The starting design is an 86-residue minibinder aimed at a polymerase nucleotidyl transferase domain-containing protein from Curtobacterium.

Target sequence: MQLVTPLATLLGPTQADALRVLARTDAGMTGRQVARVAGAAQHTGIKRALDKLEQAGLVRVDRGLQHSAYRVNREHLLWPAVELGLGAGDELERRIGDFVESVDAGVLSVSVFGSVARGTATPTSDLDLLVVFDAVVDTDVVVRLGDLVRRWTGNDCQVFDVTRADLRRFVAEGDPLVGSWRDEARTVFGEEIRTFI

Starting binder: GEERAEELLNEVLEEQKKKFEKVLKIVEKKGNKKKAEQLKDDYEYAKNSVIKYGMEFWEKGAKTPEEVKEFAENLFDEHMVFEEYL

Folding the sequences together gives this model.
């Protein structure tokens, strides 16, 4: 599963990017605007993706004198599937939070780091989680969380489990991971990770 | 009329063909075979799109034949920028 752009798991990556950009508004966008917001290097790739989405009926086009205006077709029978794909990252984070809350095992914070947080992950990349326990690591919770993520995504989950005391020690020792977490980590449950480091 | 709209559409297609041939020659001289094939594919795609939608615009949206020329020029530019291949 592509954890950075989950919809790209089901569609071509360029089509997924076009839908992600267009889904943010009901106003029409030009192909140039879509390409710019998506960060595409070539207009032709985005234009071909948009035309393919139009052929499928997921995108509608108004071809005016000056430019073509593209919008998503929210009435399409497959639009709920697209919407689920666009929201799958948020759903994964919500499920992680619900699980951690339900087990009530002294978890203070969960953050994503590594290639997923940097936006450089591939479909085979691991999900890297930093899990901060108050006093004692619950290894059963760590194993269960990793298993759930694998079941939900098909990707391996690398859990870096630490206590508050462990984090203080890593900071005091100048562990390189602390710098990486400060720069790139994104907290998805509990207290923001930077309050610990 | 329709004859004038078709004439202006074909004029745009000929102008774009000349630009394509000039840029293709430069790309081929640089020896980048992958970029030359991409340019050919993108040009054919853009050309076919302009042919398909150019006369449709005459029938459904154009007020004058000259608007078909403007539409075709703008639609071609939406598909590709020749300078990006250089």
């Amino acid at each position: 599963m592509q954890l950075v752009t989950p919809l790209a798991t089901l569609l071509g990556p360029t089509q997924a990017d076009a839908l992600r950009v267009l889904a943010r508004t009901d106003a029409g966008m030009t192909g140039r605007q879509v390409a710019r917001v998506a960060g595409a290097a070539q207009h032709t790739g985005i234009k071909r993706a948009l035309d393919k989405l139009e052929q499928a009926g997921l995108v509608r086009v108004d071809r005016g004198l000056q430019h073509s205006a593209y919008r998503v077709n929210r009435e399409h029978l497959l639009w709920p599937a697209v919407e689920l794909g666009l929201g799958a990252g948020d759903e994964l984070e919500r499920r992680i939070g619900d699980f951690v809350e339900s087990v009530d095992a002294g978890v203070l914070s969960v953050s994503v780091f590594g290639s997923v947080a940097r936006g450089t992950a591939t479909p085979t990349s691991d999900l890297d989680l930093l899990v901060v326990f108050d006093a004692v690591v619950d290894t059963d919770v760590v194993v269960r969380l990793g298993d759930l993520v694998r079941r939900w995504t098909g990707n391996d989950c690398q859990v870096f489990d630490v206590t508050r005391a462990d984090l203080r020690r890593f900071v005091a020792e100048g562990d390189p991971l602390v710098g990486s977490w400060r720069d790139e980590a994104r907290t998805v449950f509990g207290e923001e990770i930077r309050t610990f480091i | 009329g329709e004859e004038r709209a078709e004439e202006l559409l074909n004029e745009v297609l000929e102008e774009q063909k000349k630009k394509f041939e000039k840029v293709l020659k430069i790309v081929e001289k640089k020896g980048n075979k992958k970029k030359a094939e991409q340019l050919k594919d993108d040009y054919e795609y853009a050309k076919n799109s302009v042919i398909k939608y150019g006369m449709e615009f005459w029938e459904k949206g154009a007020k004058t034949p000259e608007e078909v020329k403007e539409f075709a020029e703008n639609l071609f530019d939406e598909h590709m920028v020749f300078e990006e291949y250089l």

The binder engages through its second and third helices. On helix 2, Asp41, Asp42 and Tyr45 meet the target helix bearing Thr44, Arg48 and Asp51. Binder Phe57, Glu67, Glu70 and Phe71 gather around Leu65 in a target loop, while binder Glu78 and His79 reach target Ser68 and Lys47, respectively.

All structures here are computed, and each effect reflects a model's assessment of the interface rather than a measurement. Every round edits the parent, the best binder so far, and only an improvement replaces it.

## Round 1: Tyr53His

Problem: What does Tyr53His, a smaller ring on helix 2, do?

Solution: Predicted binding is unchanged. Histidine rests against target Arg63 as tyrosine does, so either ring seems adequate.

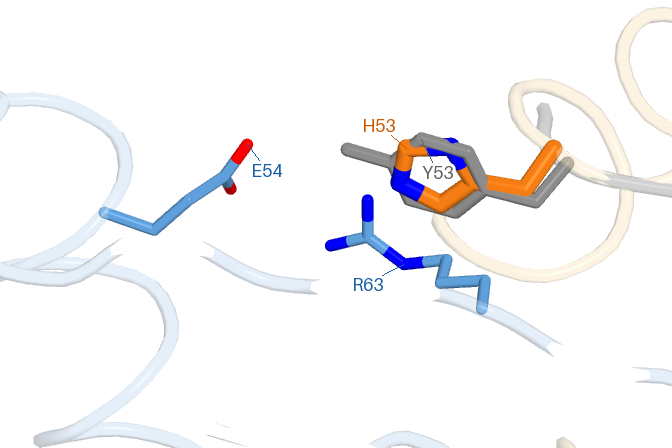
Tyr53His with target Glu54 and Arg63, showing the old side chain in gray, the new in orange and target residues in blue. In every panel, a dashed line is a polar contact in that particular model; only those that persist from model to model count as bonds in the text.

## Round 2: Phe57Leu/Asn74Ser

Problem: Phe57Leu/Asn74Ser shrinks one side chain on each contacting helix. How does the binder fare?

Solution: Predicted affinity decreases sharply. In the parent, Phe57 lies against target Leu65 and Asn74 hydrogen-bonds to that leucine's backbone. The variant cannot be placed reliably, so a loosened grip on this loop is only an inference, and either edit could be responsible.

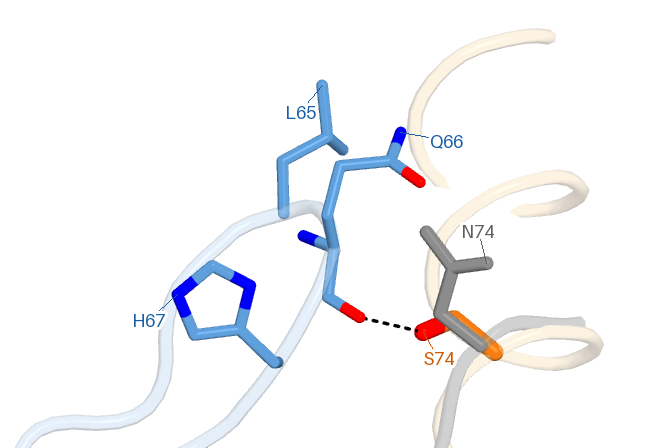
Asn74Ser with target Leu65, Gln66 and His67.

## Round 3: Glu84Asp

Problem: Does Glu84Asp, a shorter acid in the binder's tail, matter?

Solution: The predicted effect is neutral. Glutamate grazes target Gln42 and His43, and aspartate grazes only His43, so little contact is at stake.

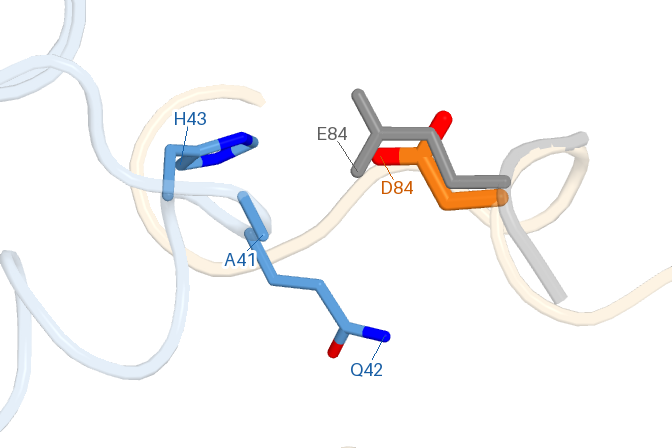
Glu84Asp with target Ala41, Gln42 and His43.

## Round 4: Glu67Leu

Problem: Glu67Leu makes a helix 3 position hydrophobic. What follows?

Solution: The edit is expected to hurt. Both side chains lean on target Leu65, while elsewhere binder Tyr45 loses its packing against target Asp51. Two leucines would normally suit each other, and the local contacts do not explain the decline.

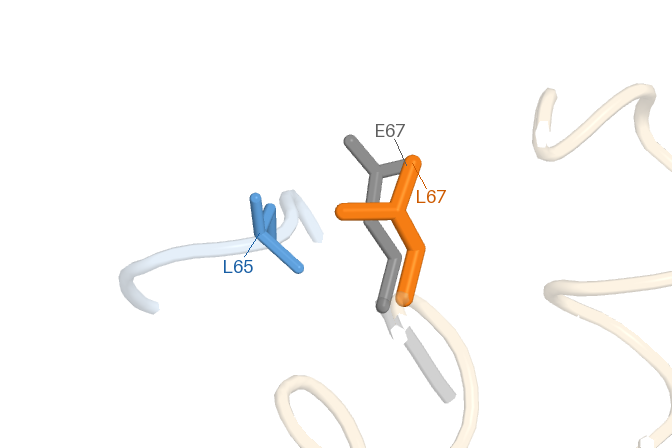
Glu67Leu with target Leu65.

## Round 5: Phe71Met/Leu75Gln

Problem: What comes of Phe71Met/Leu75Gln, which puts a flexible chain and an amide on helix 3?

Solution: Predicted binding is reduced. Phe71 spans target Arg63, Gly64 and Leu65, whereas methionine holds only Leu65. Gln75 turns a faint contact with target Ser68 into a hydrogen bond.

Elsewhere the binder gains contacts with target His43, Thr44 and Arg63, but its Tyr45 stops packing against target Asp51. Losing the flat ring may outweigh the gains, though the two edits are not separated.

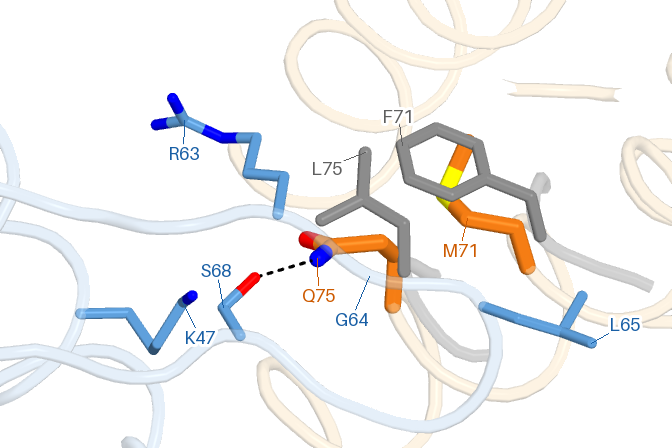
Phe71Met/Leu75Gln with target Lys47, Arg63, Gly64, Leu65 and Ser68.

## Round 6: Asp77Glu

Problem: Asp77Glu lengthens an acid on helix 3. Does the reach count?

Solution: Predicted affinity stays about level. Both residues hydrogen-bond to target Arg32 through their own backbone, which probably makes side-chain length unimportant.

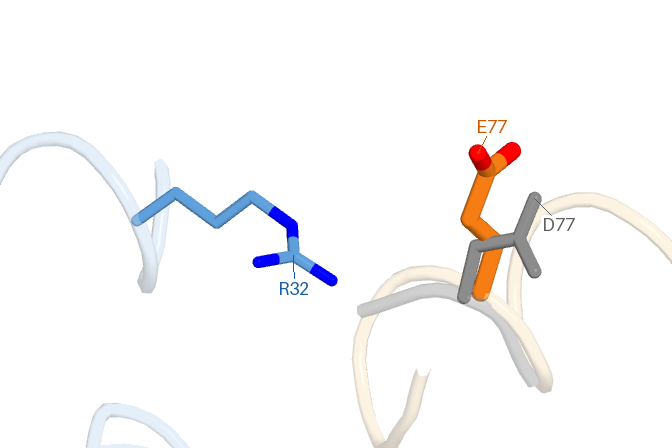
Asp77Glu with target Arg32.

## Round 7: Tyr85Lys

Problem: What happens when Tyr85Lys brings a positive charge to the tail?

Solution: The predicted effect is strongly negative. Tyr85 only brushes target Thr44, and the variant has no dependable bound model, so contacts leave the drop unexplained. Possibly the charge is unwelcome near a target helix that carries Lys47 and Arg48.

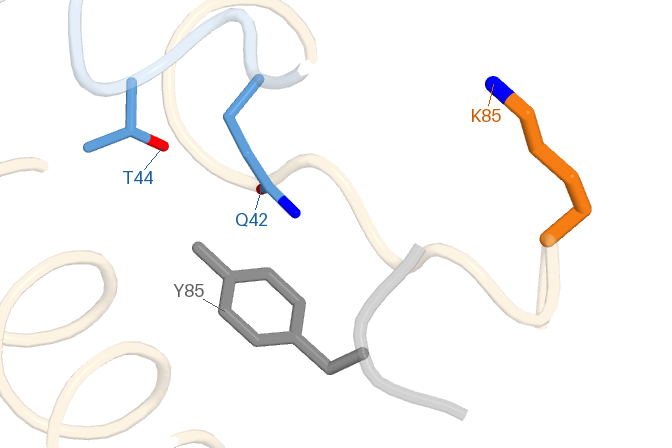
Tyr85Lys laid onto the parent's pose, with target Gln42 and Thr44.

## Round 8: Asp41Thr/Glu78Leu

Problem: Asp41Thr/Glu78Leu removes an acid from each contacting helix. What is the result?

Solution: The pair is predicted to weaken binding greatly. In the parent, the Asp41 backbone bonds to target Arg48, and Glu78 lies along target His67 and Ser68, bonding to the serine's side chain and backbone. A leucine side chain cannot form such bonds, but the variant's placement is uncertain and neither edit can be singled out.

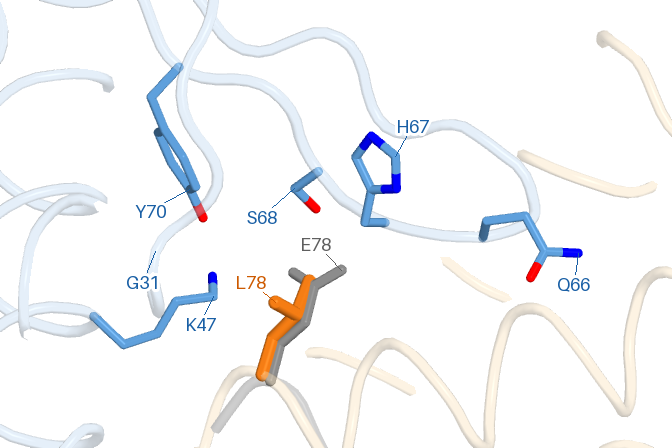
Glu78Leu laid onto the parent's pose, with target Gly31, Lys47, Gln66, His67, Ser68 and Tyr70.

## Round 9: Tyr85Leu

Problem: How does the tail respond to Tyr85Leu?

Solution: Predicted binding is essentially unchanged. Leucine gives up the light touch on target Thr44 and finds no lasting replacement. The ring thus seems dispensable, suggesting that the trouble in round 7 comes from lysine itself.

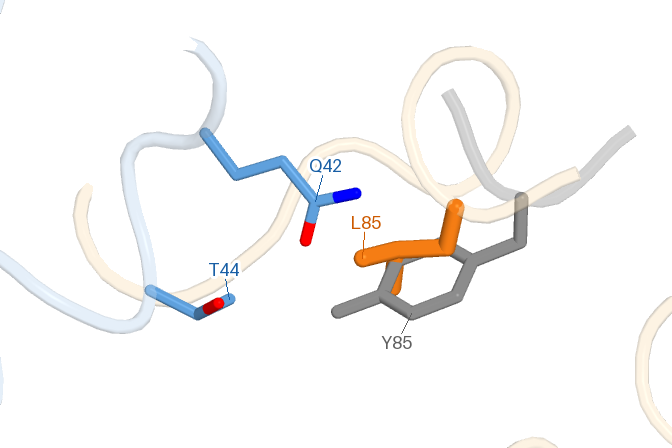
Tyr85Leu with target Gln42 and Thr44.

## Round 10: Leu75Gln/His79Trp

Problem: Leu75Gln/His79Trp places an amide and a larger ring on helix 3. Which way does the prediction go?

Solution: Predicted affinity increases, and this variant becomes the parent. His79 packs against target Lys47 alone, whereas tryptophan also reaches target Gly31, His43, Ile46, Leu50 and Tyr70, keeping the backbone bond to Thr44. Binder Gln75 again bonds to target Ser68.

Binder Tyr45 and Ser49 pick up target Lys47, while binder Glu78 trades its packing on target His67 and bonds to Ser68 for a bond to the Gly31 backbone. The broad indole plausibly fills a partly hydrophobic pocket, but it is not tested alone, so the credit belongs to the pair.

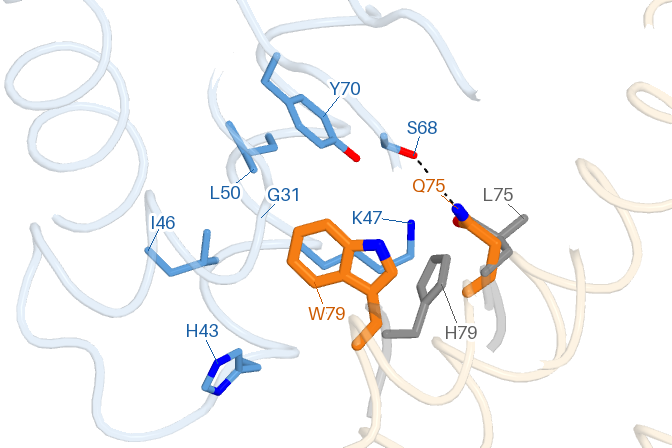
Leu75Gln/His79Trp with target Gly31, His43, Ile46, Lys47, Leu50, Ser68 and Tyr70.

## Round 11: Phe57Ile

Problem: What does Phe57Ile, swapping a ring for a branched chain on helix 2, do?

Solution: It is predicted to weaken binding. Isoleucine scarcely reaches target Leu65, where phenylalanine sits firmly. Binder Glu70 also loses that leucine, and binder Phe71 loses target Arg63 and Gly64, so the ring appears to support the whole cluster.

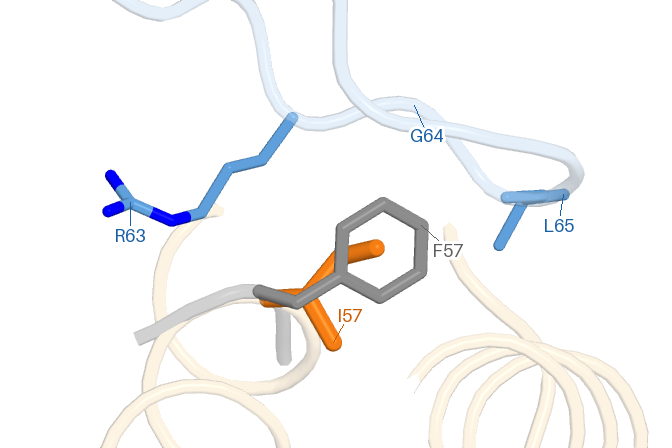
Phe57Ile with target Arg63, Gly64 and Leu65.

## Round 12: Tyr53His/Glu84Asp

Problem: How do two earlier edits behave together, as Tyr53His/Glu84Asp, on this parent?

Solution: The predicted effect is neutral. His53 adds a hydrogen bond to target Arg63. Binder Glu84 by now packs against target Gln42 and His43 and bonds to the latter; aspartate keeps those bonds, adds one to Gln42 and shifts its packing toward target Ala41. Extra hydrogen bonds need not bring a gain.

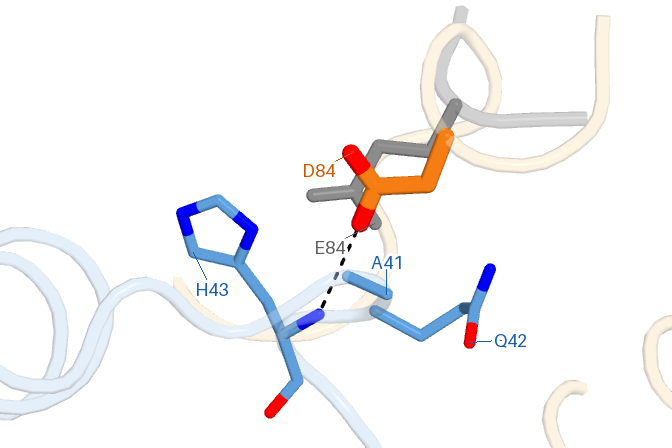
Glu84Asp with target Ala41, Gln42 and His43.

## Round 13: Ala46Val

Problem: Ala46Val adds bulk on helix 2. What follows?

Solution: The edit is expected to help and is carried forward. Alanine has no consistent contact, but valine reaches target Thr44, and binder Glu78 regains its bond to the target Ser68 backbone. The added methyl groups probably close a small gap beside the threonine.

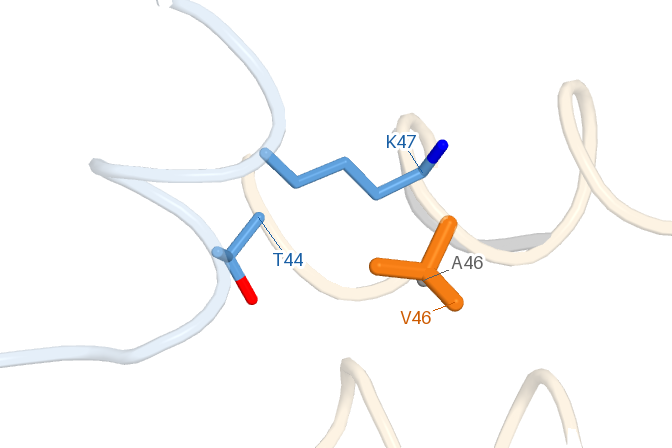
Ala46Val with target Thr44 and Lys47.

## Round 14: Asn48Asp

Problem: Does Asn48Asp, a new negative charge on helix 2, make a difference?

Solution: Predicted binding is unchanged. Neither residue keeps contact with the target, so the charge likely has no partner there.

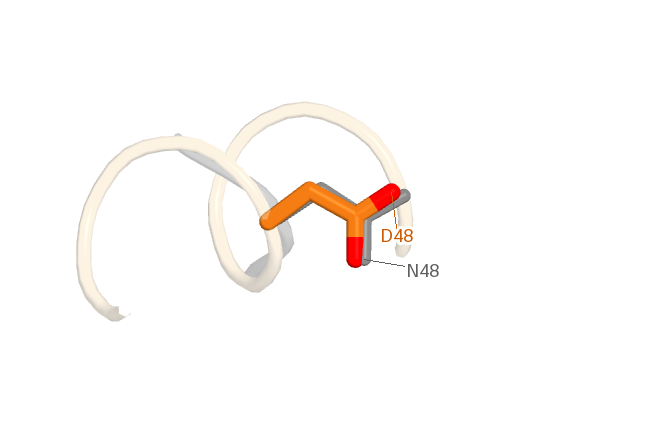
Asn48Asp, with no target residue near enough to draw.

## Round 15: Asp42Phe/Asn74Leu

Problem: Asp42Phe/Asn74Leu puts a hydrophobic residue on each contacting helix. How does it fare?

Solution: Predicted binding is greatly reduced. Phe42 still meets target Thr44 and adds Lys47, but forfeits the salt bridge to Arg48. Leu74 lies along target Leu65, Gln66 and His67 without asparagine's bond to the Leu65 backbone.

Among other shifts, binder Asp41 loses target Arg48, and binder Val46 moves from target Thr44 to Lys47. New packing apparently cannot replace the polar anchors, though each edit's share is unknown.

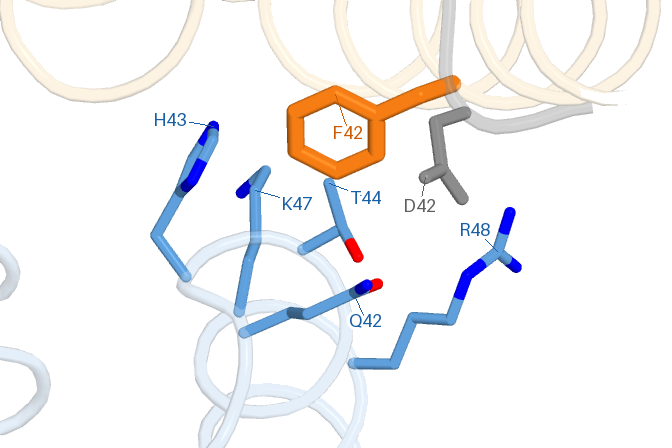
Asp42Phe with target Gln42, His43, Thr44, Lys47 and Arg48.

## Round 16: Phe71Tyr/Glu84Ser

Problem: What comes of Phe71Tyr/Glu84Ser, which brings hydroxyls to helix 3 and the tail?

Solution: Predicted affinity holds steady, and the parent stays. Tyr71 leaves target Arg63 but still covers Gly64 and Leu65. Ser84 exchanges glutamate's contacts for a backbone bond to target Gln42, and binder Glu78 rearranges its hydrogen bonds. Keeping a ring at binder position 71 may be why the pair is tolerated.

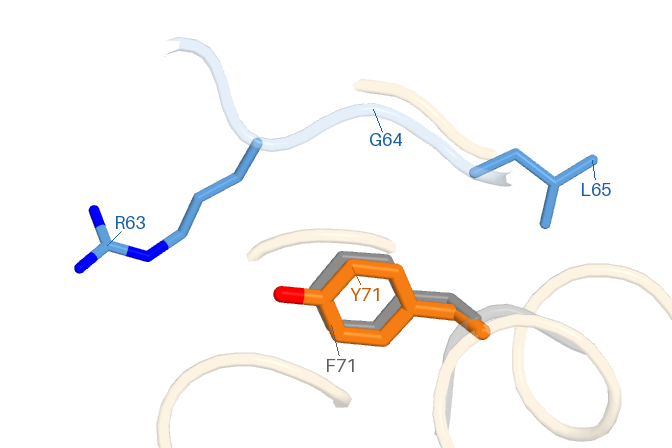
Phe71Tyr with target Arg63, Gly64 and Leu65.

## What the predictions favor

The best design carries Ala46Val/Leu75Gln/His79Trp. Its interface is modelled with confidence, and predicted binding is much improved over the start.

Final binder: GEERAEELLNEVLEEQKKKFEKVLKIVEKKGNKKKAEQLKDDYEYVKNSVIKYGMEFWEKGAKTPEEVKEFAENQFDEWMVFEEYL

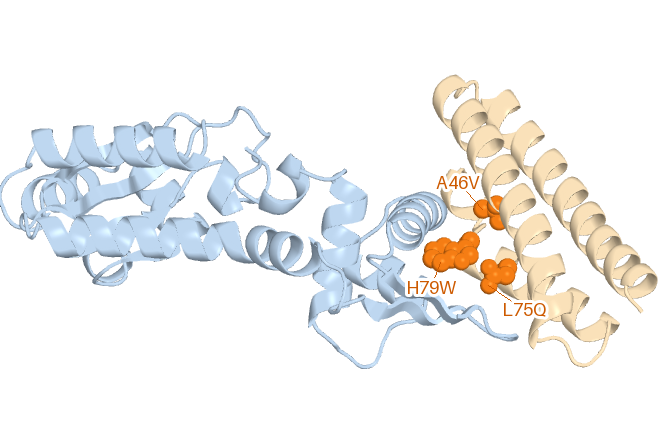
The final complex, with the target pale blue, the binder pale orange and side chains that differ from the start as orange spheres.

Against the target helix, the predictions favor a large aromatic at binder position 79, introduced together with glutamine at 75, and a small branched hydrophobe at 46. Around target Leu65, they favor phenylalanine at binder position 57 and probably a ring at 71. Binder Asp42, Asn74 and Glu78 look worth keeping as polar anchors, although that evidence comes from paired edits.

Binder positions 48, 53, 77 and 84 accept the substitutions tried. The changes to avoid are lysine at 85, leucine at 67, loss of the rings beside the target loop, and hydrophobic replacements for the side chains that supply its backbone hydrogen bond or the salt bridge to target Arg48.